The surface we are looking at belongs to 7,8-dihydroneopterin aldolase from Microbacteriaceae. It is a patch of helices and adjoining loops, where nonpolar side chains mix with polar and charged ones, and a minibinder is to cover it.

Here is the target: MRDTIRLVGVRARGHHGVFDHERADGQDFVVDVAVEVDATAASDSDDLAETVHYGVLAEQVVAEIERDPVDLIETLAERIAAAVLTHRAALATEVTVHKPQAPITVPFTDVSITIRRESPVPTDDPTTDDESEPLEEEE

And here is the starting binder: SVAYLIKYLRSEMERYVEEGMDPEDIAYRLEIDLKVLDKINIEDYPEDKELYEEVKKLLEEKLKELQ

This is the structural model for those sequences.
């Protein structure tokens, strides 16, 4: 069972885009993040290790918007999702990057990309394969 | 009170060091965490000032080790 922490409308200036004026001048980007945490673990323990602090999350998102320009908002969304998943308690995240000032030639309100990424489950031992009885008996 | 945030940052630093995160990624995260601390107006939270200075120094020292 999972609870969701939502951080909506984080705004910062970034220089992402393919056009020279985007790189030189920058523009505002707006990011929404949803983070899934284990509801049972967090609520039962009141433990800092079992949650994601939304203030730290917000600063992390601002830092990702402000750094290292990329061409596509898809790439920025991937980078943000990866950063969110560095939090111990983050099981999955949904990231939306809005680019309301995109240089589009027709009238519009907004353009965005939404992605979802999950924290890797340890893959050494698939959990779906129950063990039948040990087979050393055999005969 | 900002003690919860300060303790969160200490706990997270301990975790990503213990779990063997790439040193370059640790340094990047520590820079973000220090910006979070720098945005706290600690004069508004005098009860937390000692913890704040202790944790800020801890993060700064770890970042310097990685550079």
């Amino acid at each position: 069972m999972r609870d969701t922490i939502r951080l909506v409308g984080v705004r910062a200036r970034g220089h992402h885009g393919v056009f020279d004026h985007e790189r030189a001048d920058g523009q505002d980007f707006v990011v929404d993040v949803a983070v899934e945490v284990d509801a049972t673990a967090a609520s039962d323990s009141d433990d800092l290790a079992e949650t994601v602090h939304y203030g730290v999350l917000a600063e992390q998102v601002v830092a990702e918007i402000e750094r290292d320009p990329v061409d596509l908002i898809e790439t920025l969304a991937e980078r943000i999702a990866a950063a969110v998943l560095t939090h111990r308690a983050a099981l999955a995240t949904e990231v939306t990057v809005h680019k309301p000032q995109a240089p589009i030639t027709v009238p519009f309100t907004d353009v965005s990309i939404t992605i979802r990424r999950e924290s890797p489950v340890p893959t050494d031992d698939p959990t779906t394969d129950d063990e039948s009885e040990p087979l050393e008996e055999e005969e | 009170s900002v003690a919860y945030l300060i303790k969160y940052l200490r706990s997270e630093m301990e975790r990503y060091v213990e779990e063997g995160m790439d040193p370059e990624d640790i340094a990047y995260r520590l820079e973000i965490d220090l910006k979070v601390l720098d945005k706290i107006n600690i004069e508004d939270y005098p009860e937390d000032k000692e913890l704040y200075e202790e944790v800020k120094k801890l993060l700064e020292e770890k970042l310097k080790e990685l550079q």

Nothing here is measured: every structure and every effect on binding is a model's prediction. Each step makes substitutions in the baseline, the best design so far, and is compared with it.

## Step 1: Positions 15 and 29

We begin with Arg15 to Asn in the binder's first helix and Arg29 to Thr in its second. Our calculations indicate that the pair disfavors complex formation. Two positive charges go, but neither design can be placed reliably on the target, so no contact explains the result. The baseline stays.

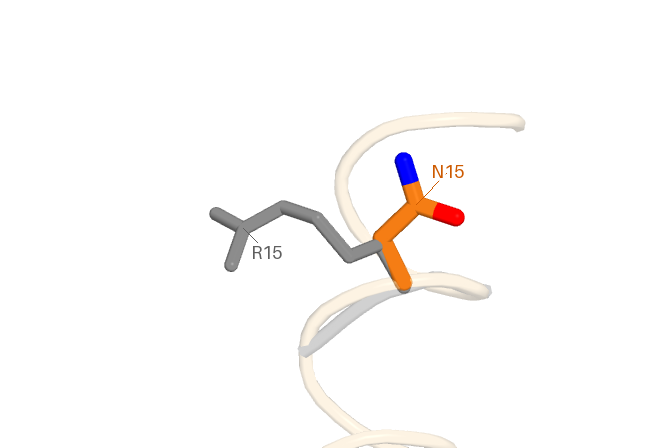
Arg15 to Asn, with the old binder overlaid on the new pose, the old side chain gray and the new one orange; target residues, otherwise blue, are too distant to draw. In every panel, a dashed line is a polar contact in that particular model; only those that persist from model to model count as bonds in the text.

## Step 2: Position 39

Assuming the binder acquires Lys39 to Tyr, the complex is predicted to be less stable. A flexible, positive side chain in the second helix becomes aromatic, but with both poses uncertain, we cannot say why that hurts. We keep lysine.

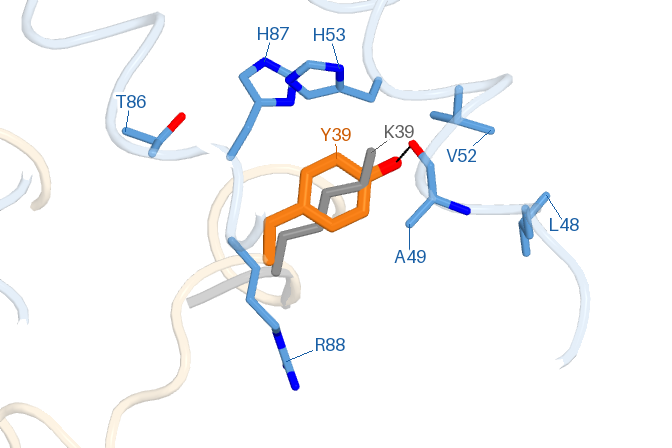
Lys39 to Tyr, overlaid on the new pose, near target Leu48, His53 and His87.

## Step 3: Position 29

What Arg29 to Glu does to predicted binding is reduce it. This reverses a charge on the second helix, again without a dependable structure to interpret. Arginine stays.

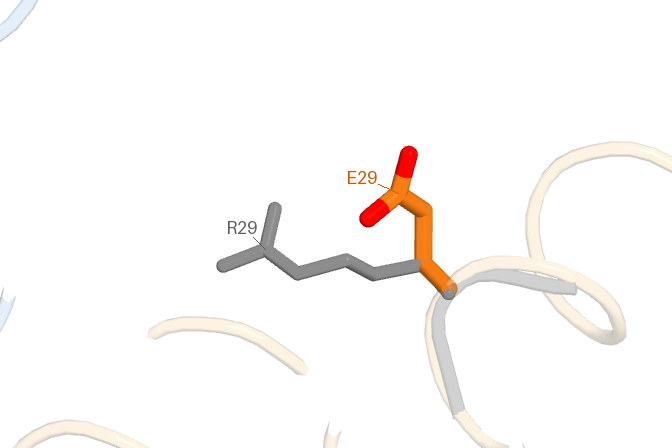
Arg29 to Glu, overlaid on the new pose, with no target residue near enough to draw.

## Step 4: Positions 8 and 19

If Tyr8 to Gln and Glu19 to Gln are engineered into this binder, the target is expected to find it a looser partner. The first helix loses a ring and a negative charge. The placement remains unresolved, we cannot separate the two effects, and neither substitution is kept.

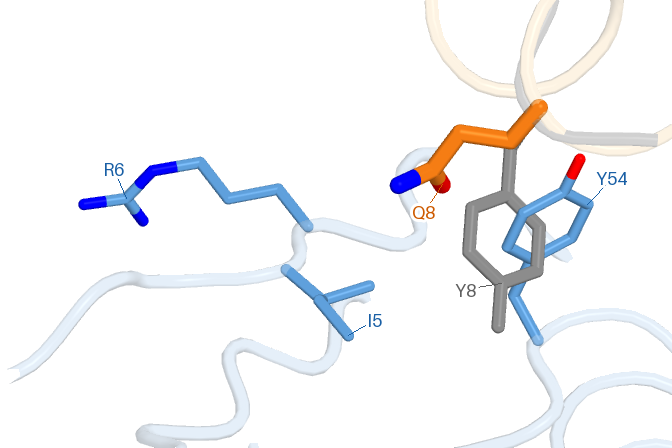
Tyr8 to Gln, overlaid on the new pose, with target Ile5, Arg6 and Tyr54.

## Step 5: Positions 12 and 28

Engineered into the baseline, Glu12 to Gln and Tyr28 to Phe greatly tighten predicted binding. Now we have an interface to read. From the first helix, Gln12 rests against target His87; from the second, Phe28 lies against target Ala63 and Arg67.

One substitution removes a charge and the other a hydroxyl, so both may lower the cost of shedding water at the interface. We cannot credit either alone, and both enter the baseline.

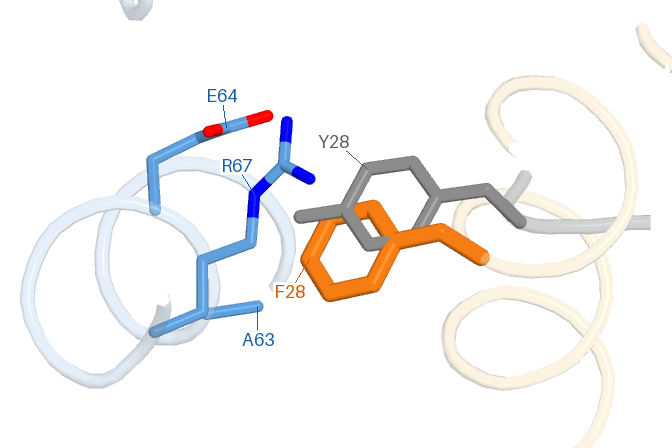
Tyr28 to Phe, with target Ala63, Glu64 and Arg67.

## Step 6: Position 4

If Tyr4 to Thr is introduced, modelled binding weakens sharply. Tyr4, early in the first helix, leans on target Leu48, and with threonine the binder no longer has a well-defined placement. Probably the short side chain cannot cover the leucine as a broad ring does. We keep tyrosine.

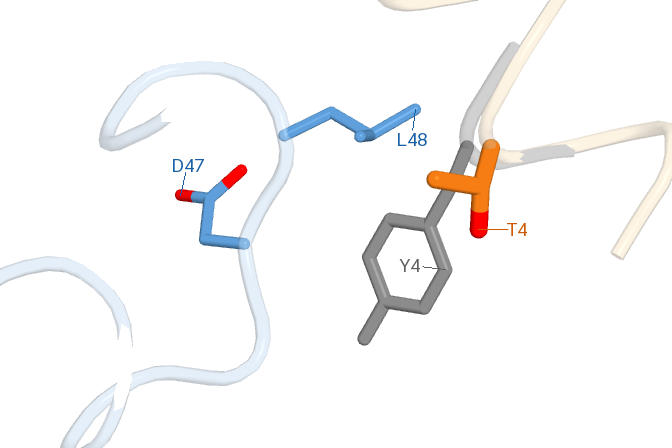
Tyr4 to Thr, beside target Asp47 and Leu48.

## Step 7: Position 12

Our calculations indicate that Gln12 to Asn disfavors complex formation. Glutamine reaches target His87, whereas asparagine only grazes target Val56 and Gln60. The amide is the same but its stalk is one carbon shorter, which suggests that reach matters. Glutamine stays.

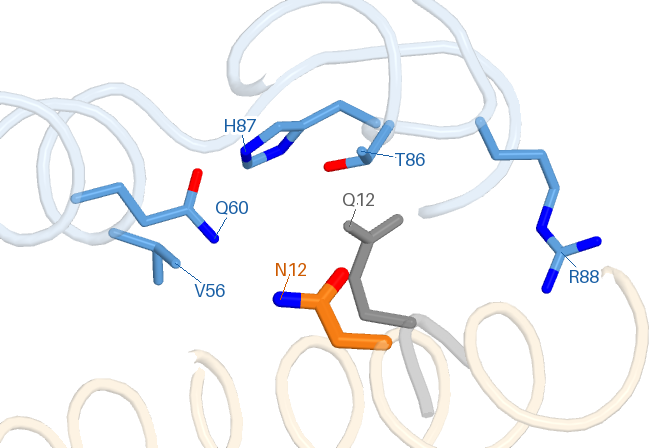
Gln12 to Asn, among target Val56, Gln60 and His87.

## Step 8: Positions 5 and 36

Assuming the binder acquires Leu5 to Gln and Val36 to His, we expect a less stable complex. Position 5 touches target His53 either way. In the second helix, His36 keeps valine's contact with target Glu59, hydrogen-bonds to it, and also reaches target Val56.

So added contacts need not mean a better design. Partly burying two polar side chains may cost more than the bond repays, though either substitution could be responsible. We drop both.

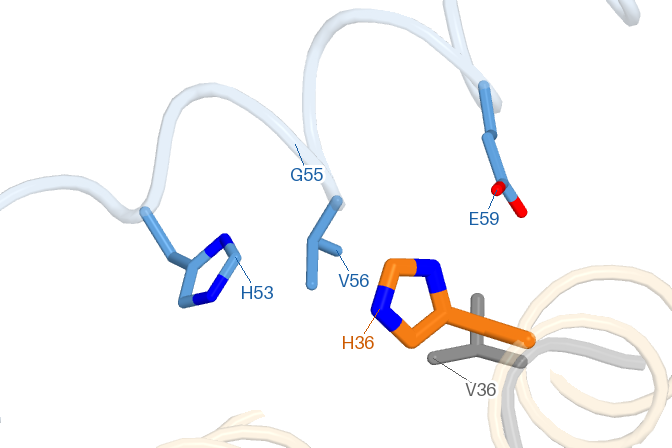
Val36 to His, with target His53, Val56 and Glu59.

## Step 9: Position 36

What Val36 to Ile does to computed binding is improve it. Isoleucine, like histidine, spans target Val56 and Glu59, but it offers pure hydrocarbon, which plausibly suits the valine better. Nearby, binder Asp33 gains a hydrogen bond to target Gln60, while binder Ile32 loses touch with target Glu59. Ile36 joins the baseline.

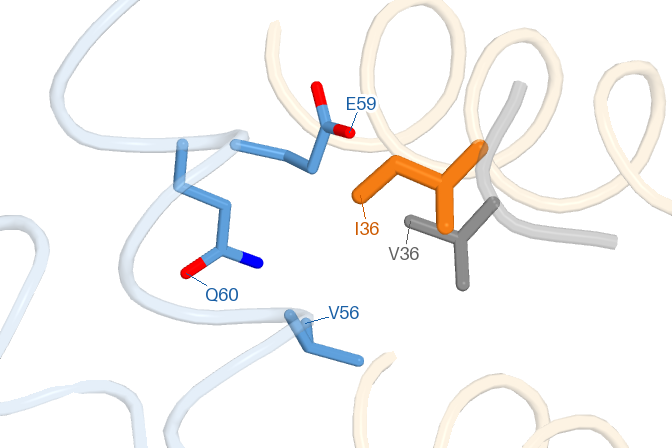
Val36 to Ile, with target Val56, Glu59 and Gln60.

## Step 10: Position 8

If Tyr8 to His is engineered in, the target is predicted to find the binder a far looser partner. Look at what this tyrosine does. It nestles among target Leu48, Val52, His53, Val56 and His87, and hydrogen-bonds to both His87 and the backbone of His53.

With histidine, the pose becomes unreliable. The smaller, more polar ring probably can neither fill that space nor bridge those partners. Tyrosine stays.

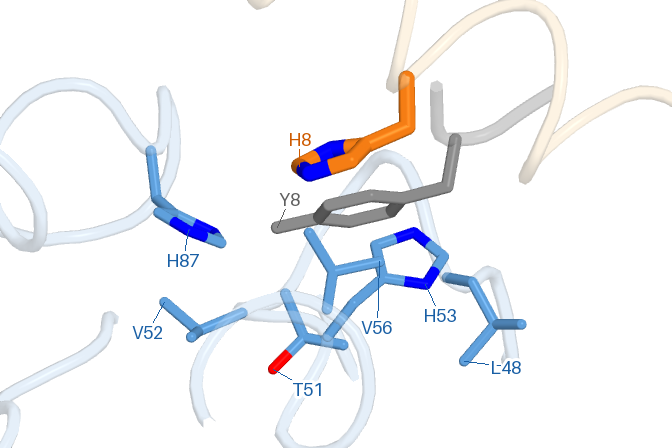
Tyr8 to His, among target Leu48, Val52, His53, Val56 and His87.

## Step 11: Positions 4 and 8

Engineered into the baseline, Tyr4 to Met and Tyr8 to Arg loosen modelled binding drastically. Tyr4 by now covers target Leu48 and His53, both of which Tyr8 also touches. Without the rings, no convincing pose remains. Flexible chains, one of them charged, seem poor replacements, although we cannot apportion the loss. We keep both tyrosines.

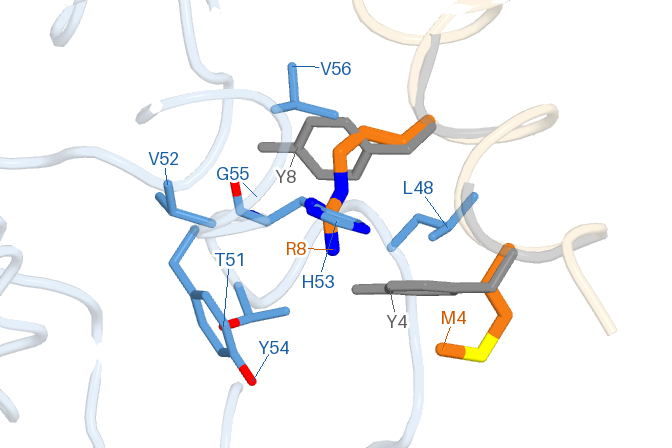
Tyr8 to Arg and Tyr4 to Met, overlaid on the earlier pose, with target Leu48, Val52, His53 and Val56.

## Step 12: Positions 14 and 28

If Glu14 to Arg and Phe28 to Met are introduced, binding is expected to weaken greatly. In the baseline, Glu14 just brushes target Arg88, and Phe28 lies against target Glu64 and Arg67. The variant's position on the target is uncertain. The new arginine might repel Arg88, or methionine might lack the flat face needed beside Arg67. Neither is carried forward.

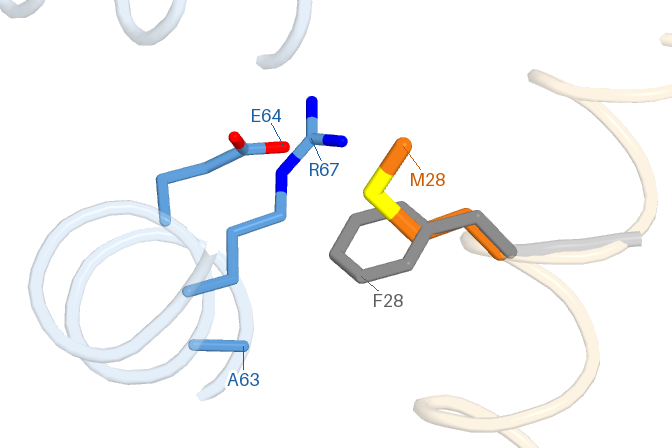
Phe28 to Met, overlaid on the earlier pose, with target Ala63, Glu64 and Arg67.

## Step 13: Position 32

Our calculations indicate that Ile32 to Val strongly favors complex formation. Both side chains sit against target Gln60 and Ala63, so the contacts do not explain the gain. Perhaps losing one carbon lets the binder's second helix settle more comfortably against the target's helix. Val32 enters the baseline.

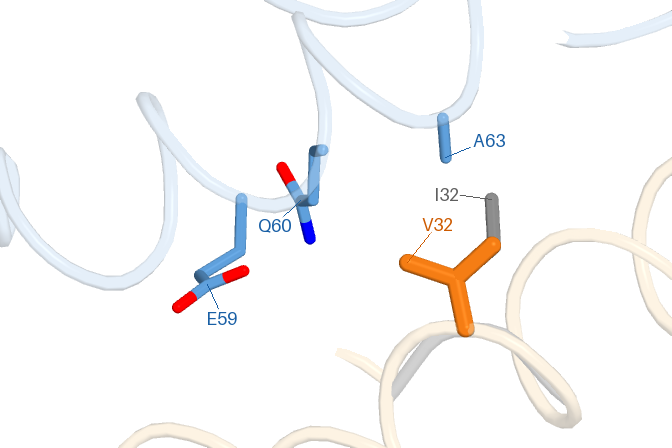
Ile32 to Val, facing target Glu59, Gln60 and Ala63.

## Step 14: Position 5

Assuming the binder acquires Leu5 to Ser, the modelled complex is about as stable as before. Leucine presses against target His53, while serine hydrogen-bonds to it, and one interaction may roughly compensate for the other. The baseline keeps leucine.

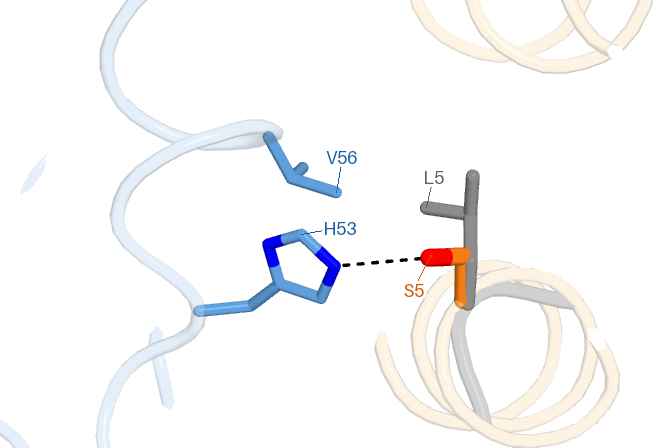
Leu5 to Ser, with target His53 and Val56.

## Step 15: Position 12

If Gln12 to Leu is engineered in, we predict that the target will find the binder a much looser partner. In this baseline, Gln12 hydrogen-bonds to target Thr86 as well as touching target His87. Leucine has similar bulk but no polar tip, and it leaves the pose in doubt. Taken with the asparagine result, this suggests that both length and hydrogen bonding matter. We keep glutamine.

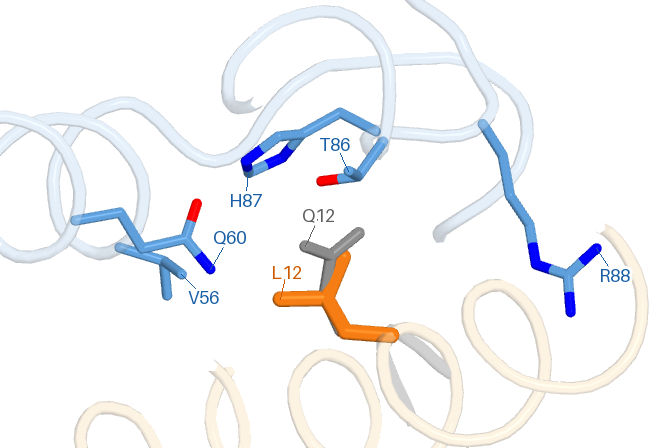
Gln12 to Leu, overlaid on the earlier pose, with target Thr86, His87 and Arg88.

## Step 16: Positions 32 and 39

Engineered into the baseline, Val32 to Ile and Lys39 to Tyr greatly loosen predicted binding. Position 32 stays on target Ala63 but trades target Gln60 for Glu59. Lys39's salt bridge to that glutamate disappears, and tyrosine finds no lasting partner.

Elsewhere, binder Gln12 swaps its hydrogen bond with target Thr86 for bonds to the backbone of Thr86 and Arg88. Binder Arg29 moves from target Thr86 to Ala83, away from the like charge of target Arg67. These shifts evidently do not compensate. Isoleucine at 32 and tyrosine at 39 each fare worse in earlier single comparisons, so both may contribute. The baseline stands.

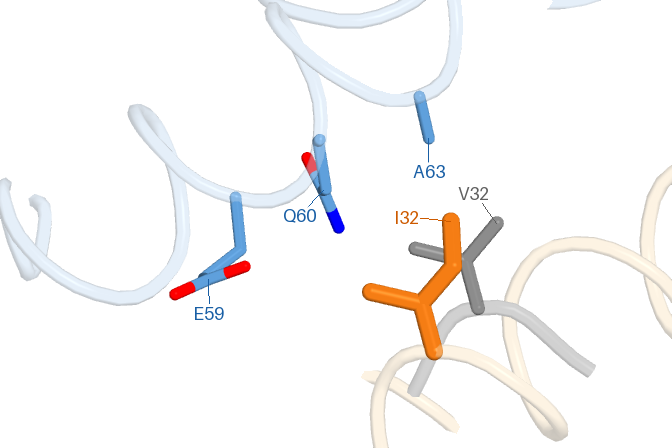
Val32 to Ile, with target Glu59, Gln60 and Ala63.

## What this target wants

The best design comes from step 13 and carries Glu12 to Gln, Tyr28 to Phe, Ile32 to Val and Val36 to Ile. It is predicted to bind far better than the start, through a confidently modelled interface.

Here is its sequence: SVAYLIKYLRSQMERYVEEGMDPEDIAFRLEVDLKILDKINIEDYPEDKELYEEVKKLLEEKLKELQ

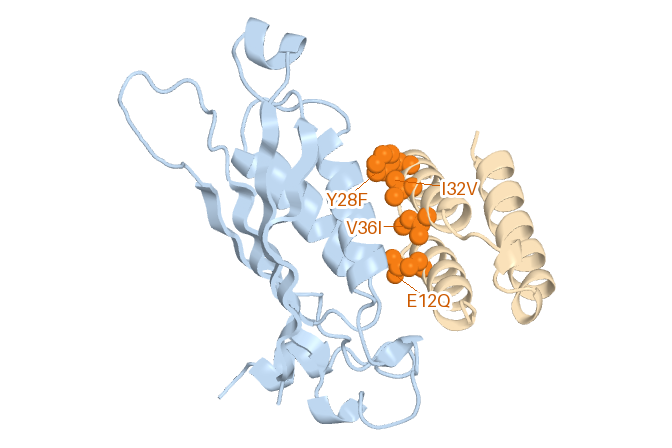
The whole final complex, with the target pale blue, the binder pale orange and side chains that differ from the start as orange spheres.

On the binder's first helix, the predictions favor tyrosines at 4 and 8, covering target Leu48 and His53, with Tyr8 also hydrogen-bonding to target His87 and the His53 backbone. At 12 they favor a long, neutral amide that reaches target Thr86. Position 5 accepts leucine or serine.

On the second helix, they favor carefully sized nonpolar side chains: valine at 32 against target Gln60 and Ala63, and isoleucine at 36 against target Val56 and Glu59. Phenylalanine appears to suit 28, though that position is never changed alone. Modelled salt bridges join binder Glu18, Arg29 and Lys39 to target Arg88, Glu64 and Glu59, respectively.

The predictions argue against replacing Tyr4 or Tyr8, shortening Gln12 or making it nonpolar, and enlarging Val32. They also caution against giving up Lys39, or trading nonpolar packing for a hydrogen bond and assuming a gain.